Side-chain edits in a minibinder against a lipoyl-binding domain

An acidic protein surface with exposed hydrophobic groups poses an awkward problem: a binder has to cover the greasy parts without leaving nearby carboxylates and backbone groups stripped of water and unpaired. The site considered here, on a lipoyl-binding domain-containing protein from Lactobacillaceae, was such a surface. All structures and changes in binding described below were computed, not measured.

Target sequence: MSEANKYFWLKKQADGTSRIGISDSGVEELGSISFIDYPEVNAKLKIDGEFISVEAEKAVTDLVSPVNGTVAKINPNLENDLSDLNSTKAEQRWIVEINEA

Starting binder sequence: SELRRAEILARFKRFLLMVFRKIMRNFPDEEALRRAFIEVYNFIVERALYGDEDGADEFVDRLRRKYGLSDSTVDALKRLVKRKIRQLRQQLRQ

Folding the sequences together gives this model.
């Protein structure tokens, strides 16, 4: 199993894209996230390739992609407010939606 | 507090360097890379404390000319600078 699966959940959306967010175990391993570097719309993701970088309470690290695909949308809340990445509700911690390859 | 602010900036500097090195991974001159990083860090911190993202693209265009950066590096740096100004400002205001 890819190391990425520990940090992320994936959920298929009604429009056919898949949403990627920080899993509960990702929160446990990282603690609260203070800074994130995330890909742009149209970026191509490969399993175990570059995805995001985070600065968090317990780690400063690069996290690899759990999927192959192309970024379709970025969570608009990330532009100015990272608090949703630390929500107790996993569905609020989403980062991107992707078109899986 | 002053101690909290200093702690935020120290952690931010380490994170920013990590991301900056990935963007600059093909840049051959390590000493110039370190000087460029300090310019980027100082610009981001100044704007997060006292300003906004205005002038970020022009700043990076000056870095392009000063250090001979590729187009793809410049595009990545422009995005980095603007995002990190906003993120750092959020952390400093909490």
């Amino acid at each position: 199993m890819s190391e990425a699966n520990k940090y992320f959940w994936l959920k298929k959306q009604a429009d056919g894209t898949s949403r990627i967010g920080i899993s509960d175990s990702g929160v446990e391993e990282l603690g609260s996230i203070s800074f994130i570097d995330y890909p742009e719309v149209n970026a191509k993701l490969k399993i175990d390739g570059e995805f995001i970088s985070v600065e968090a309470e317990k780690a400063v690290t690069d996290l690899v992609s759990p999927v192959n695909g192309t970024v379709a949308k970025i969570n608009p809340n990330l532009e100015n407010d990272l608090s949703d990445l630390n929500s107790t509700k996993a569905e609020q911690r989403w980062i991107v939606e992707i078109n899986e390859a | 507090s002053e101690l909290r602010r200093a702690e935020i900036l120290a952690r931010f500097k380490r994170f920013l360097l990590m991301v900056f090195r990935k963007i600059m991974r093909n840049f051959p001159d390590e000493e110039a890379l370190r000087r460029a990083f300090i310019e980027v860090y100082n610009f981001i911190v100044e704007r997060a404390l006292y300003g906004d993202e205005d002038g970020a693209d022009e700043f990076v265009d000056r870095l392009r000319r000063k250090y001979g950066l590729s187009d793809s590096t410049v595009d990545a740096l422009k995005r980095l600078v603007k995002r990190k100004i906003r993120q750092l400002r959020q952390q400093l205001r909490q």

The 94-residue minibinder met the target mainly through helices 1 and 4. Helix 1 lay against the target strands carrying F35, E55 and V60, while helix 4 reached target residues from S34 to E40 and from E79 to L82. Each design was made from the template, meaning the best sequence so far, and compared with it. Edited positions always belong to the binder.

Design 1 made the edit R11Y in helix 1, where the arginine formed a salt bridge with target E55 and a hydrogen bond to the backbone of target A56. The prediction was a large regression from the template. The tyrosine only grazed E55, and binder F15 lost contact with target V60. A neutral ring was probably a poor substitute for a flexible cation beside this carboxylate.

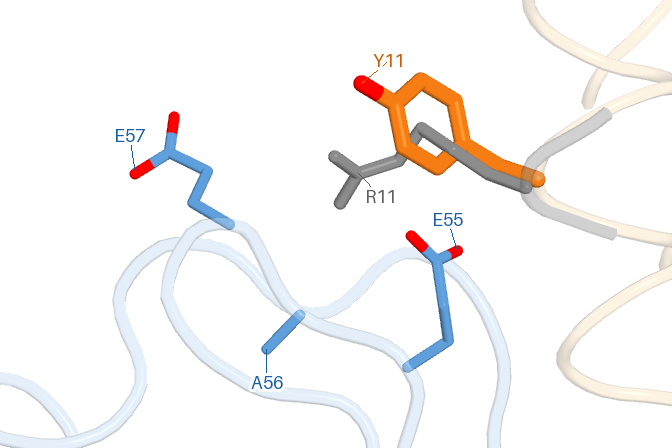
R11Y beside target E55, A56 and E57, with the old side chain in gray, the new one in orange and target residues in blue. Each close-up shows one of several predicted models, with close polar atoms joined by dashes; some don't hold up in repeat predictions, and the text doesn't count them.

Design 2 combined L80Y+R83Y+Q90H+Q91N in helix 4. Binder L80 had brushed target D37, R83 had engaged target Y38 and E40, Q90 had hydrogen-bonded to target D81 and L82, and Q91 had rested on target S34 and F35. According to the model, the set likely diminished binding greatly. Y80 now lay against target D37, Y83 and H90 bonded to the backbone of target L78 and N80, and N91 to that of S34. However, the salt bridge from position 83 to E40 disappeared, and unedited residues lost contacts too. The new rings may have disturbed the fit, though no single edit could be blamed.

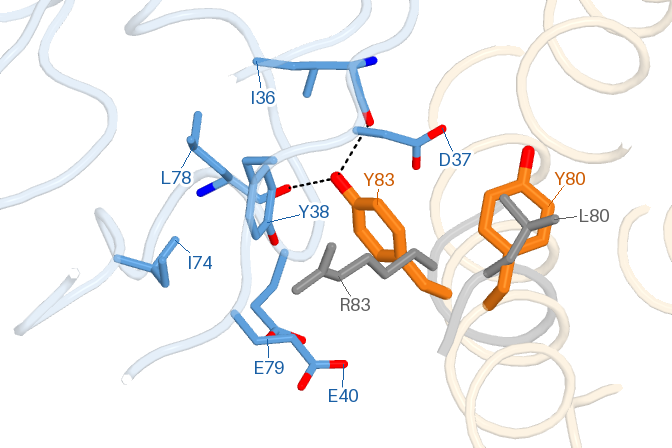
R83Y and L80Y with target I36, D37, Y38, E40, I74, L78 and E79.

Design 3 carried R14I, at a helix 1 position with no lasting contact to the target. With this edit in place, the binder was predicted to outperform the template, and it became the new one. The isoleucine made no steady contact either, so the interface contacts did not explain the gain.

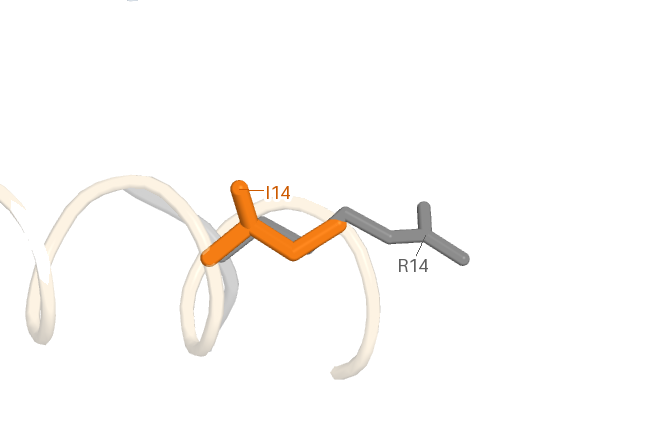
R14I, with no target residue close enough to be drawn.

Design 4 introduced L88N in helix 4, where the leucine sat against target F35. The edit was a large predicted loss for binding, and the model could no longer place the binder with confidence. A polar amide presumably could not replace the hydrocarbon cover that leucine gave the aromatic ring.

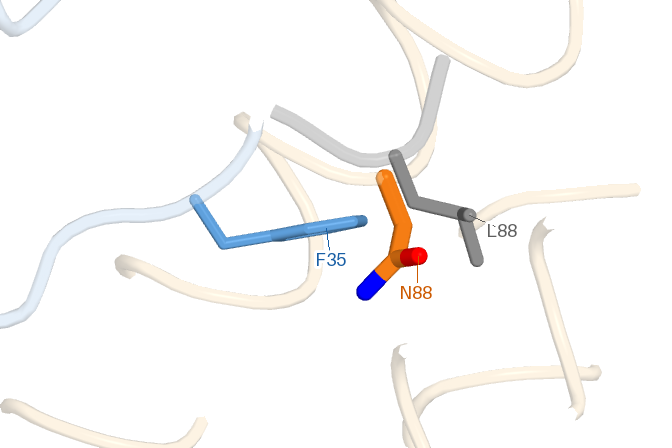
L88N beside target F35.

Design 5 paired R83Q+K84M in helix 4. Binder R83 had bonded to target Y38 and paired with E40, while K84 had paired with target D37 and bonded to the backbone of I36. In the computed comparison the pair seemed to help binding, and both edits entered the template. Q83 kept packing and hydrogen bonding with Y38, whereas M84 hardly reached I36. Binder R79 picked up target D37 and the Y38 backbone, and binder R86 lost its salt bridge to target E79. R79 may have compensated for the removed charges, but neither edit could be credited separately.

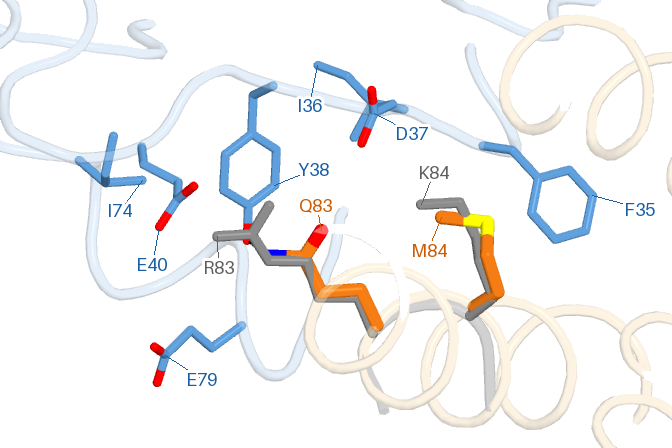
R83Q and K84M with target F35, I36, D37, Y38, E40, I74 and E79.

Design 6 carried R11Y+F12L+F15D+R86M. In helix 1, R11 had paired with target E55, F12 had leaned on target F35, and F15 had nestled among target F35, I36, S53, V54, E55 and V60. In helix 4, R86 had skimmed target E79. The computed result was a severe regression, with no reliable bound arrangement. Placing aspartate in a largely nonpolar patch beside E55 was a plausible cause, although R11Y had already been costly alone.

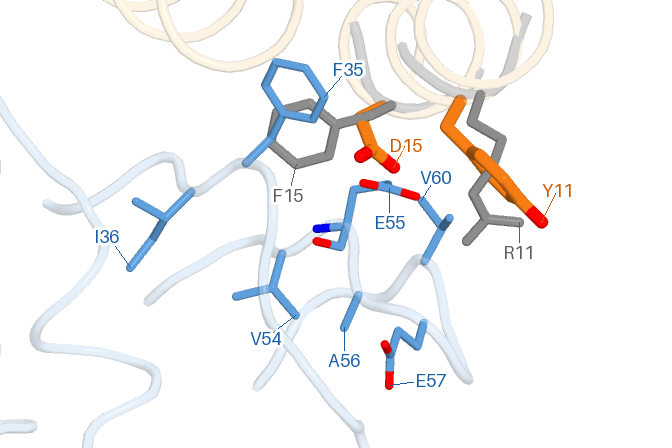
F15D and R11Y, laid onto the earlier design's pose, with target F35, I36, V54, E55, A56, E57 and V60.

Design 7 combined M18F+L33I+Q83R+Q90N. M18 in helix 1 had touched target V60 and T61, and L33 in helix 2 had no steady target partner. Binder Q83 had held target Y38, and Q90 had held target D81 and L82. From what the model said, the set likely enhanced binding, and it became the template. F18 spread across target S53, V60, T61 and D62, the restored R83 engaged target D37 and Y38, and N90 bonded to the backbone of target N80. I33 stayed out of contact, binder F15 let go of V60, and binder R79 gave up D37 and Y38. Broader packing may have contributed, but the gain belonged to the set as a whole.

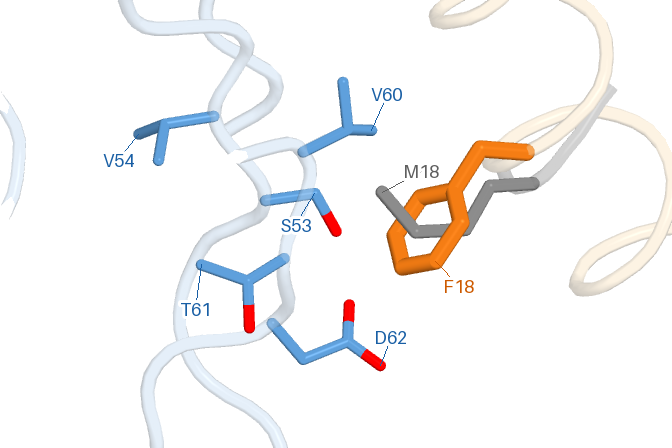
M18F with target S53, V54, V60, T61 and D62.

Design 8 made R83I+Q87L in helix 4. Binder R83 had bonded to target D37 and Y38, while Q87 had lain against target F35 and L82 and hydrogen-bonded to the I36 backbone. With these edits, the modelled binder fell far short of the template. I83 still touched Y38, and L87 touched F35, I36 and L82, but the polar bonds at both positions were gone. Covering a backbone group without supplying a partner is generally costly, which may have mattered at I36.

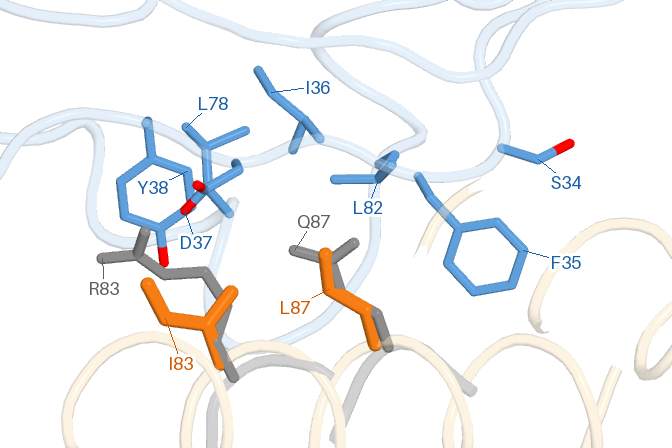
Q87L and R83I with target S34, F35, I36, D37, Y38, L78 and L82.

Design 9 introduced F15H in helix 1, where the phenyl ring contacted target F35, I36, S53, V54 and E55. This was a large loss for predicted binding. Histidine touched the same residues, and binder I14 even gained contact with target V60, so the list of neighbors did not explain it. The smaller, more polar ring probably paid more to leave water and gained less from burial.

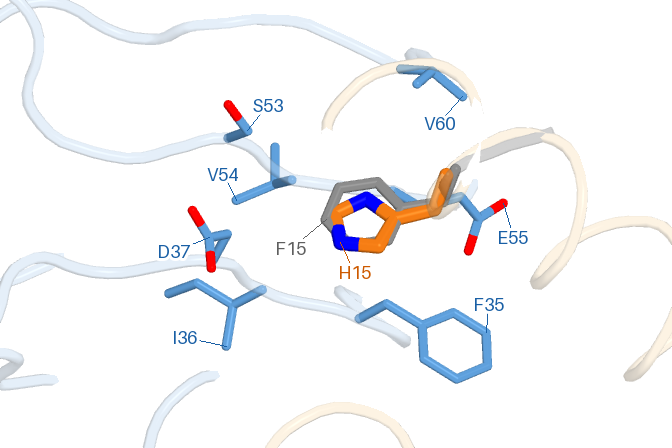
F15H with target F35, I36, D37, S53, V54, E55 and V60.

Design 10 carried R11Y+F12H+R86N+Q87V. Binder R11 had rested on target E55 and F12 on target F35, R86 had just reached target E79, and Q87 had contacted target F35, I36 and L82. The calculation suggested that the set hurt binding badly, and it yielded no trustworthy placement. Altering the cover around F35 while removing the bond to I36 may have compounded the effect of R11Y.

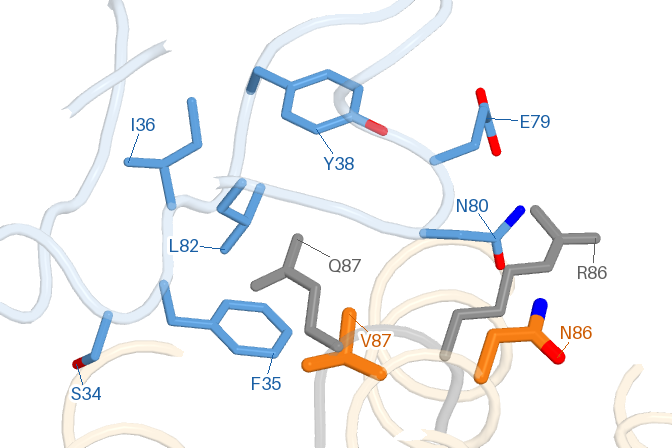
Q87V and R86N with target S34, F35, I36, Y38, E79, N80 and L82.

Design 11 made R83L alone, replacing the helix 4 arginine that paired with target D37 and bonded to Y38. The prediction was essentially no change, and the template was kept. Leucine still lay against Y38, while binder R79 took over the salt bridge to D37 and the bond to the Y38 backbone. The neighboring arginine apparently covered for the missing one.

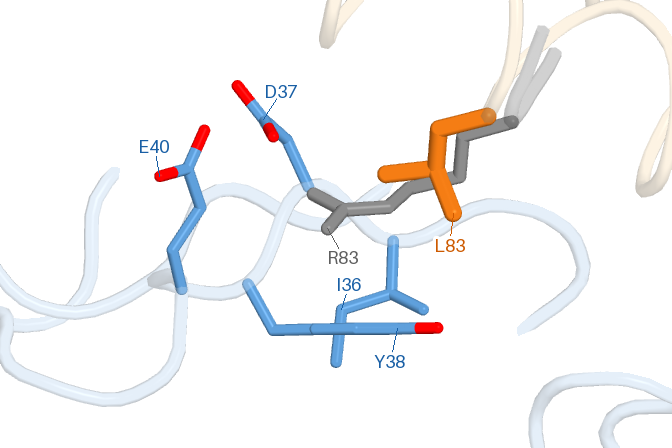
R83L with target I36, D37, Y38 and E40.

Design 12 paired F12G+F15N in helix 1. Both rings had touched target F35, and F15 had also covered target I36 and S53 through E55. By the model's account, the pair likely weakened binding sharply. No dependable complex emerged, probably because much of the hydrophobic face had been removed, and glycine may also have loosened the helix.

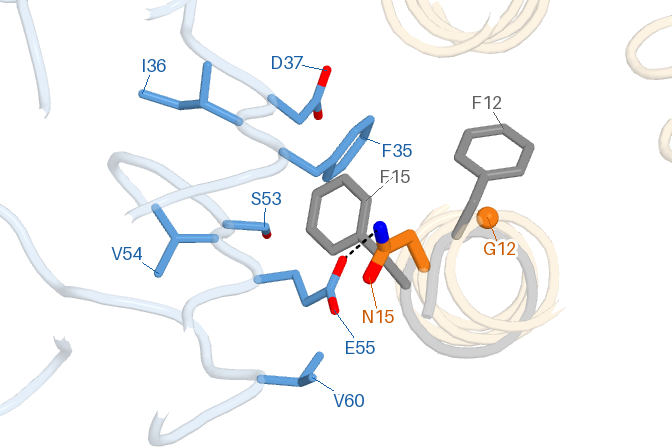
F15N and F12G with target F35, I36, D37, S53, V54, E55 and V60.

Design 13 introduced N90L in helix 4, where the asparagine hydrogen-bonded to the backbone of target N80. With leucine in place, the binder was expected to roughly match the template, which stayed. The new side chain rested against N80 without that bond, suggesting that this position could accept either kind of contact.

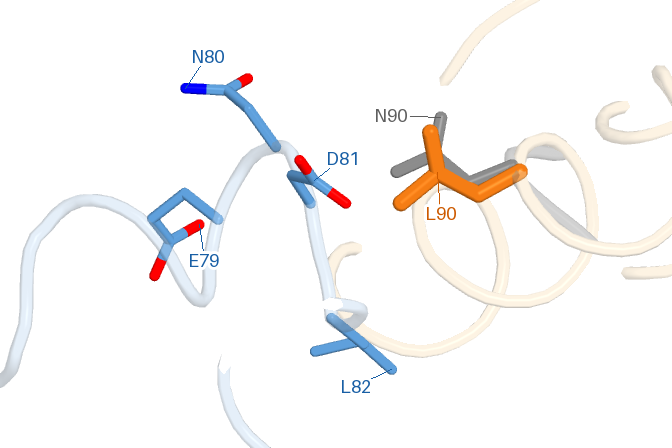
N90L with target E79, N80, D81 and L82.

Design 14 made F18L in helix 1, where the ring spanned target S53, V60, T61 and D62. The edit was about neutral for computed binding and was not adopted. Leucine reached only T61 and D62, and binder Q91 lost its bond to target S34, but binder F15 regained V60. That shift may have offset the smaller side chain, and it cautioned against crediting the ring for the gain in design 7.

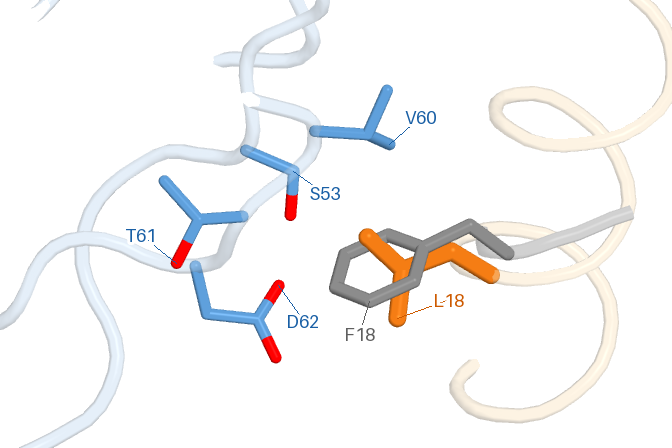
F18L with target S53, V60, T61 and D62.

Design 15 carried R83I alone, again replacing the arginine that engaged target D37 and Y38. It seemed binding-neutral in the model, leaving the template unchanged. Isoleucine stayed against Y38, while binder R79 traded target E40 for D37 and the backbone of Y38 and P39, probably compensating as before. Since design 8 differed from this one only by Q87L, its large predicted loss could now be traced to that edit, at least alongside I83.

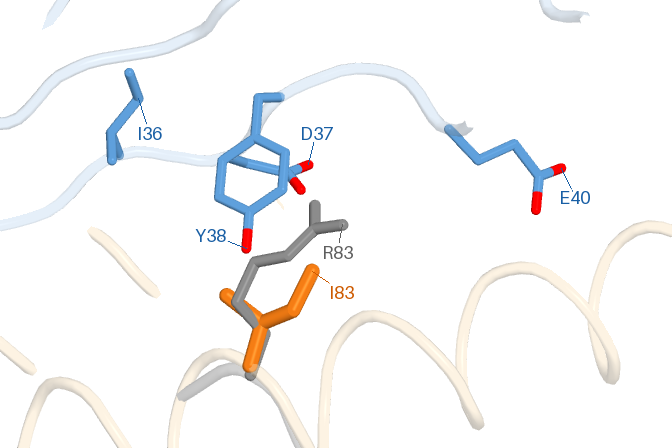
R83I with target I36, D37, Y38 and E40.

Design 16 introduced Q91N near the end of helix 4, where the glutamine touched target S34 and F35 and bonded to the S34 backbone. The computed result was no appreciable change from the template, which was retained. Asparagine kept the backbone bond and the F35 contact, so the shorter amide apparently reached far enough.

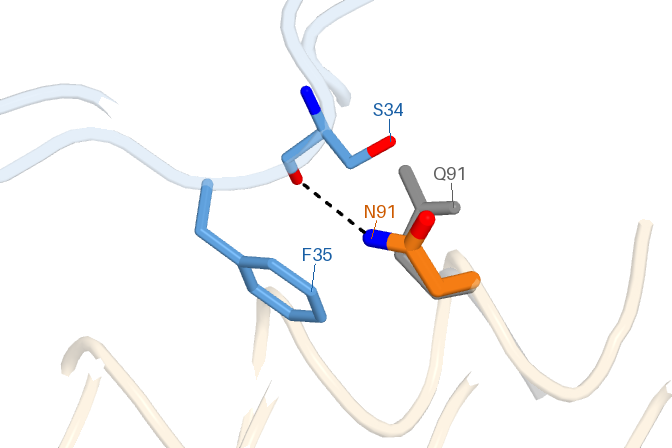
Q91N with target S34 and F35.

Design 17 combined F12W+F15Y+R83Y+Q91N. Binder F12 had touched target F35, F15 had covered that ring and the adjoining strand patch, R83 had held target D37 and Y38, and Q91 had met target S34 and F35. The model indicated that binding likely dropped steeply, and it gave no confident arrangement to inspect. Because Q91N alone was tolerated, crowding by the enlarged helix 1 rings was a reasonable suspicion, though R83Y, also present in design 2, could not be excluded.

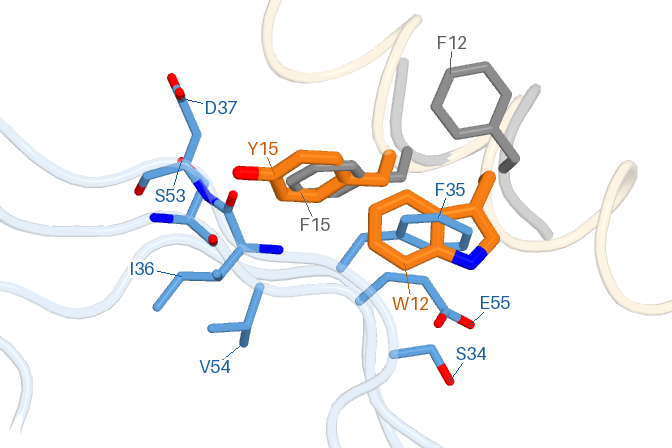
F15Y and F12W with target S34, F35, I36, D37, S53, V54 and E55.

Design 18 carried F18L+V19A+F43Y+N90H. In helix 1, F18 had covered target S53 and V60 through D62, and V19 had brushed target D37 and S53. F43 in helix 2 had no steady target contact, and binder N90 had bonded to target N80. With these edits, the binder was predicted to underperform the template. L18 kept only T61 and D62, A19 grazed D37, and H90 lay on target D81, while binder R83 and Q91 lost hydrogen bonding to the target's Y38 side chain and S34 backbone. As F18L alone was neutral, the cost probably came from the other edits or their combination with it.

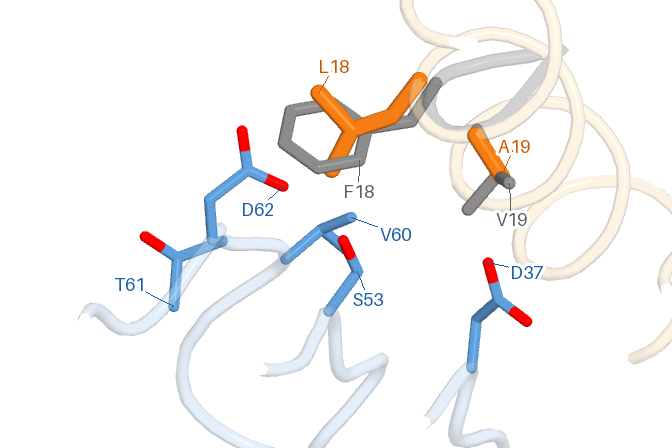
F18L and V19A with target D37, S53, V60, T61 and D62.

Design 19 paired V19I+N90Q. Binder V19 had lightly touched target D37 and S53, and N90 had bonded to the backbone of target N80. The pair seemed neutral for predicted binding and was not carried forward. I19 settled against D37 and Q90 bonded to target D81 and the L82 backbone, but binder R25 lost its salt bridge to target E50. These changes may have roughly cancelled.

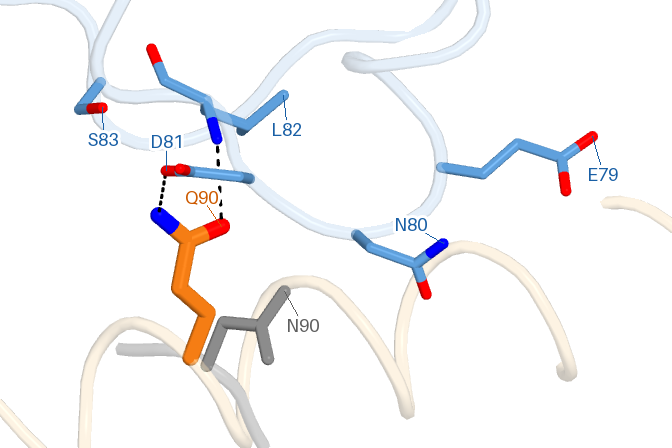
N90Q with target E79, N80, D81, L82 and S83.

The best sequence overall was design 7, which differed from the start by R14I+M18F+L33I+K84M+Q90N. It was predicted to bind far better than the starting design, and its interface was modelled with confidence.

Final binder sequence: SELRRAEILARFKIFLLFVFRKIMRNFPDEEAIRRAFIEVYNFIVERALYGDEDGADEFVDRLRRKYGLSDSTVDALKRLVKRMIRQLRNQLRQ

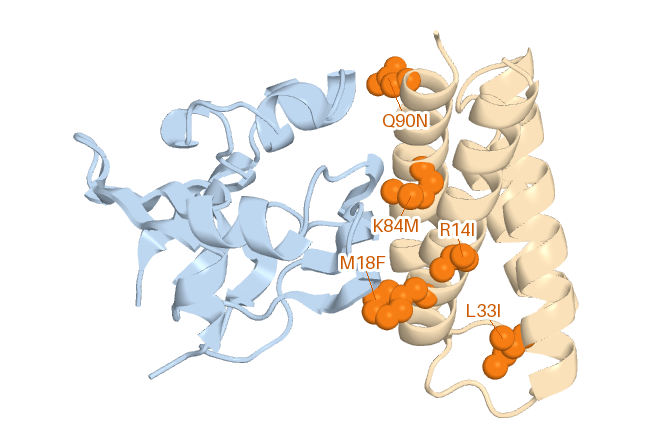
The whole final complex, with the target in pale blue, the binder in pale orange and side chains that differ from the start as orange spheres.

Above all, the predictions favored hydrophobic cover for target F35 and the neighboring strands, supplied by binder F12, F15 and L88, together with a glutamine at 87 that could bond to the backbone of target I36. They also favored arginine over tyrosine at 11, beside target E55. The evidence was most direct for positions 11, 15, 87 and 88, since F12 was only ever edited along with others. Around this center, binder K22, R25, R79 and R83 paired with target D62, E50, E40 and D37, respectively, although the first three were never edited.

The model allowed more freedom elsewhere on the binder: phenylalanine or leucine at 18, arginine or an aliphatic residue at 83 with R79 nearby, an amide or leucine at 90, and either amide at 91. It disfavored polar replacements at 15 and 88, tyrosine at 11 and a purely hydrophobic side chain at 87, and every combination that replaced the phenyl ring at 12 was predicted to bind far worse.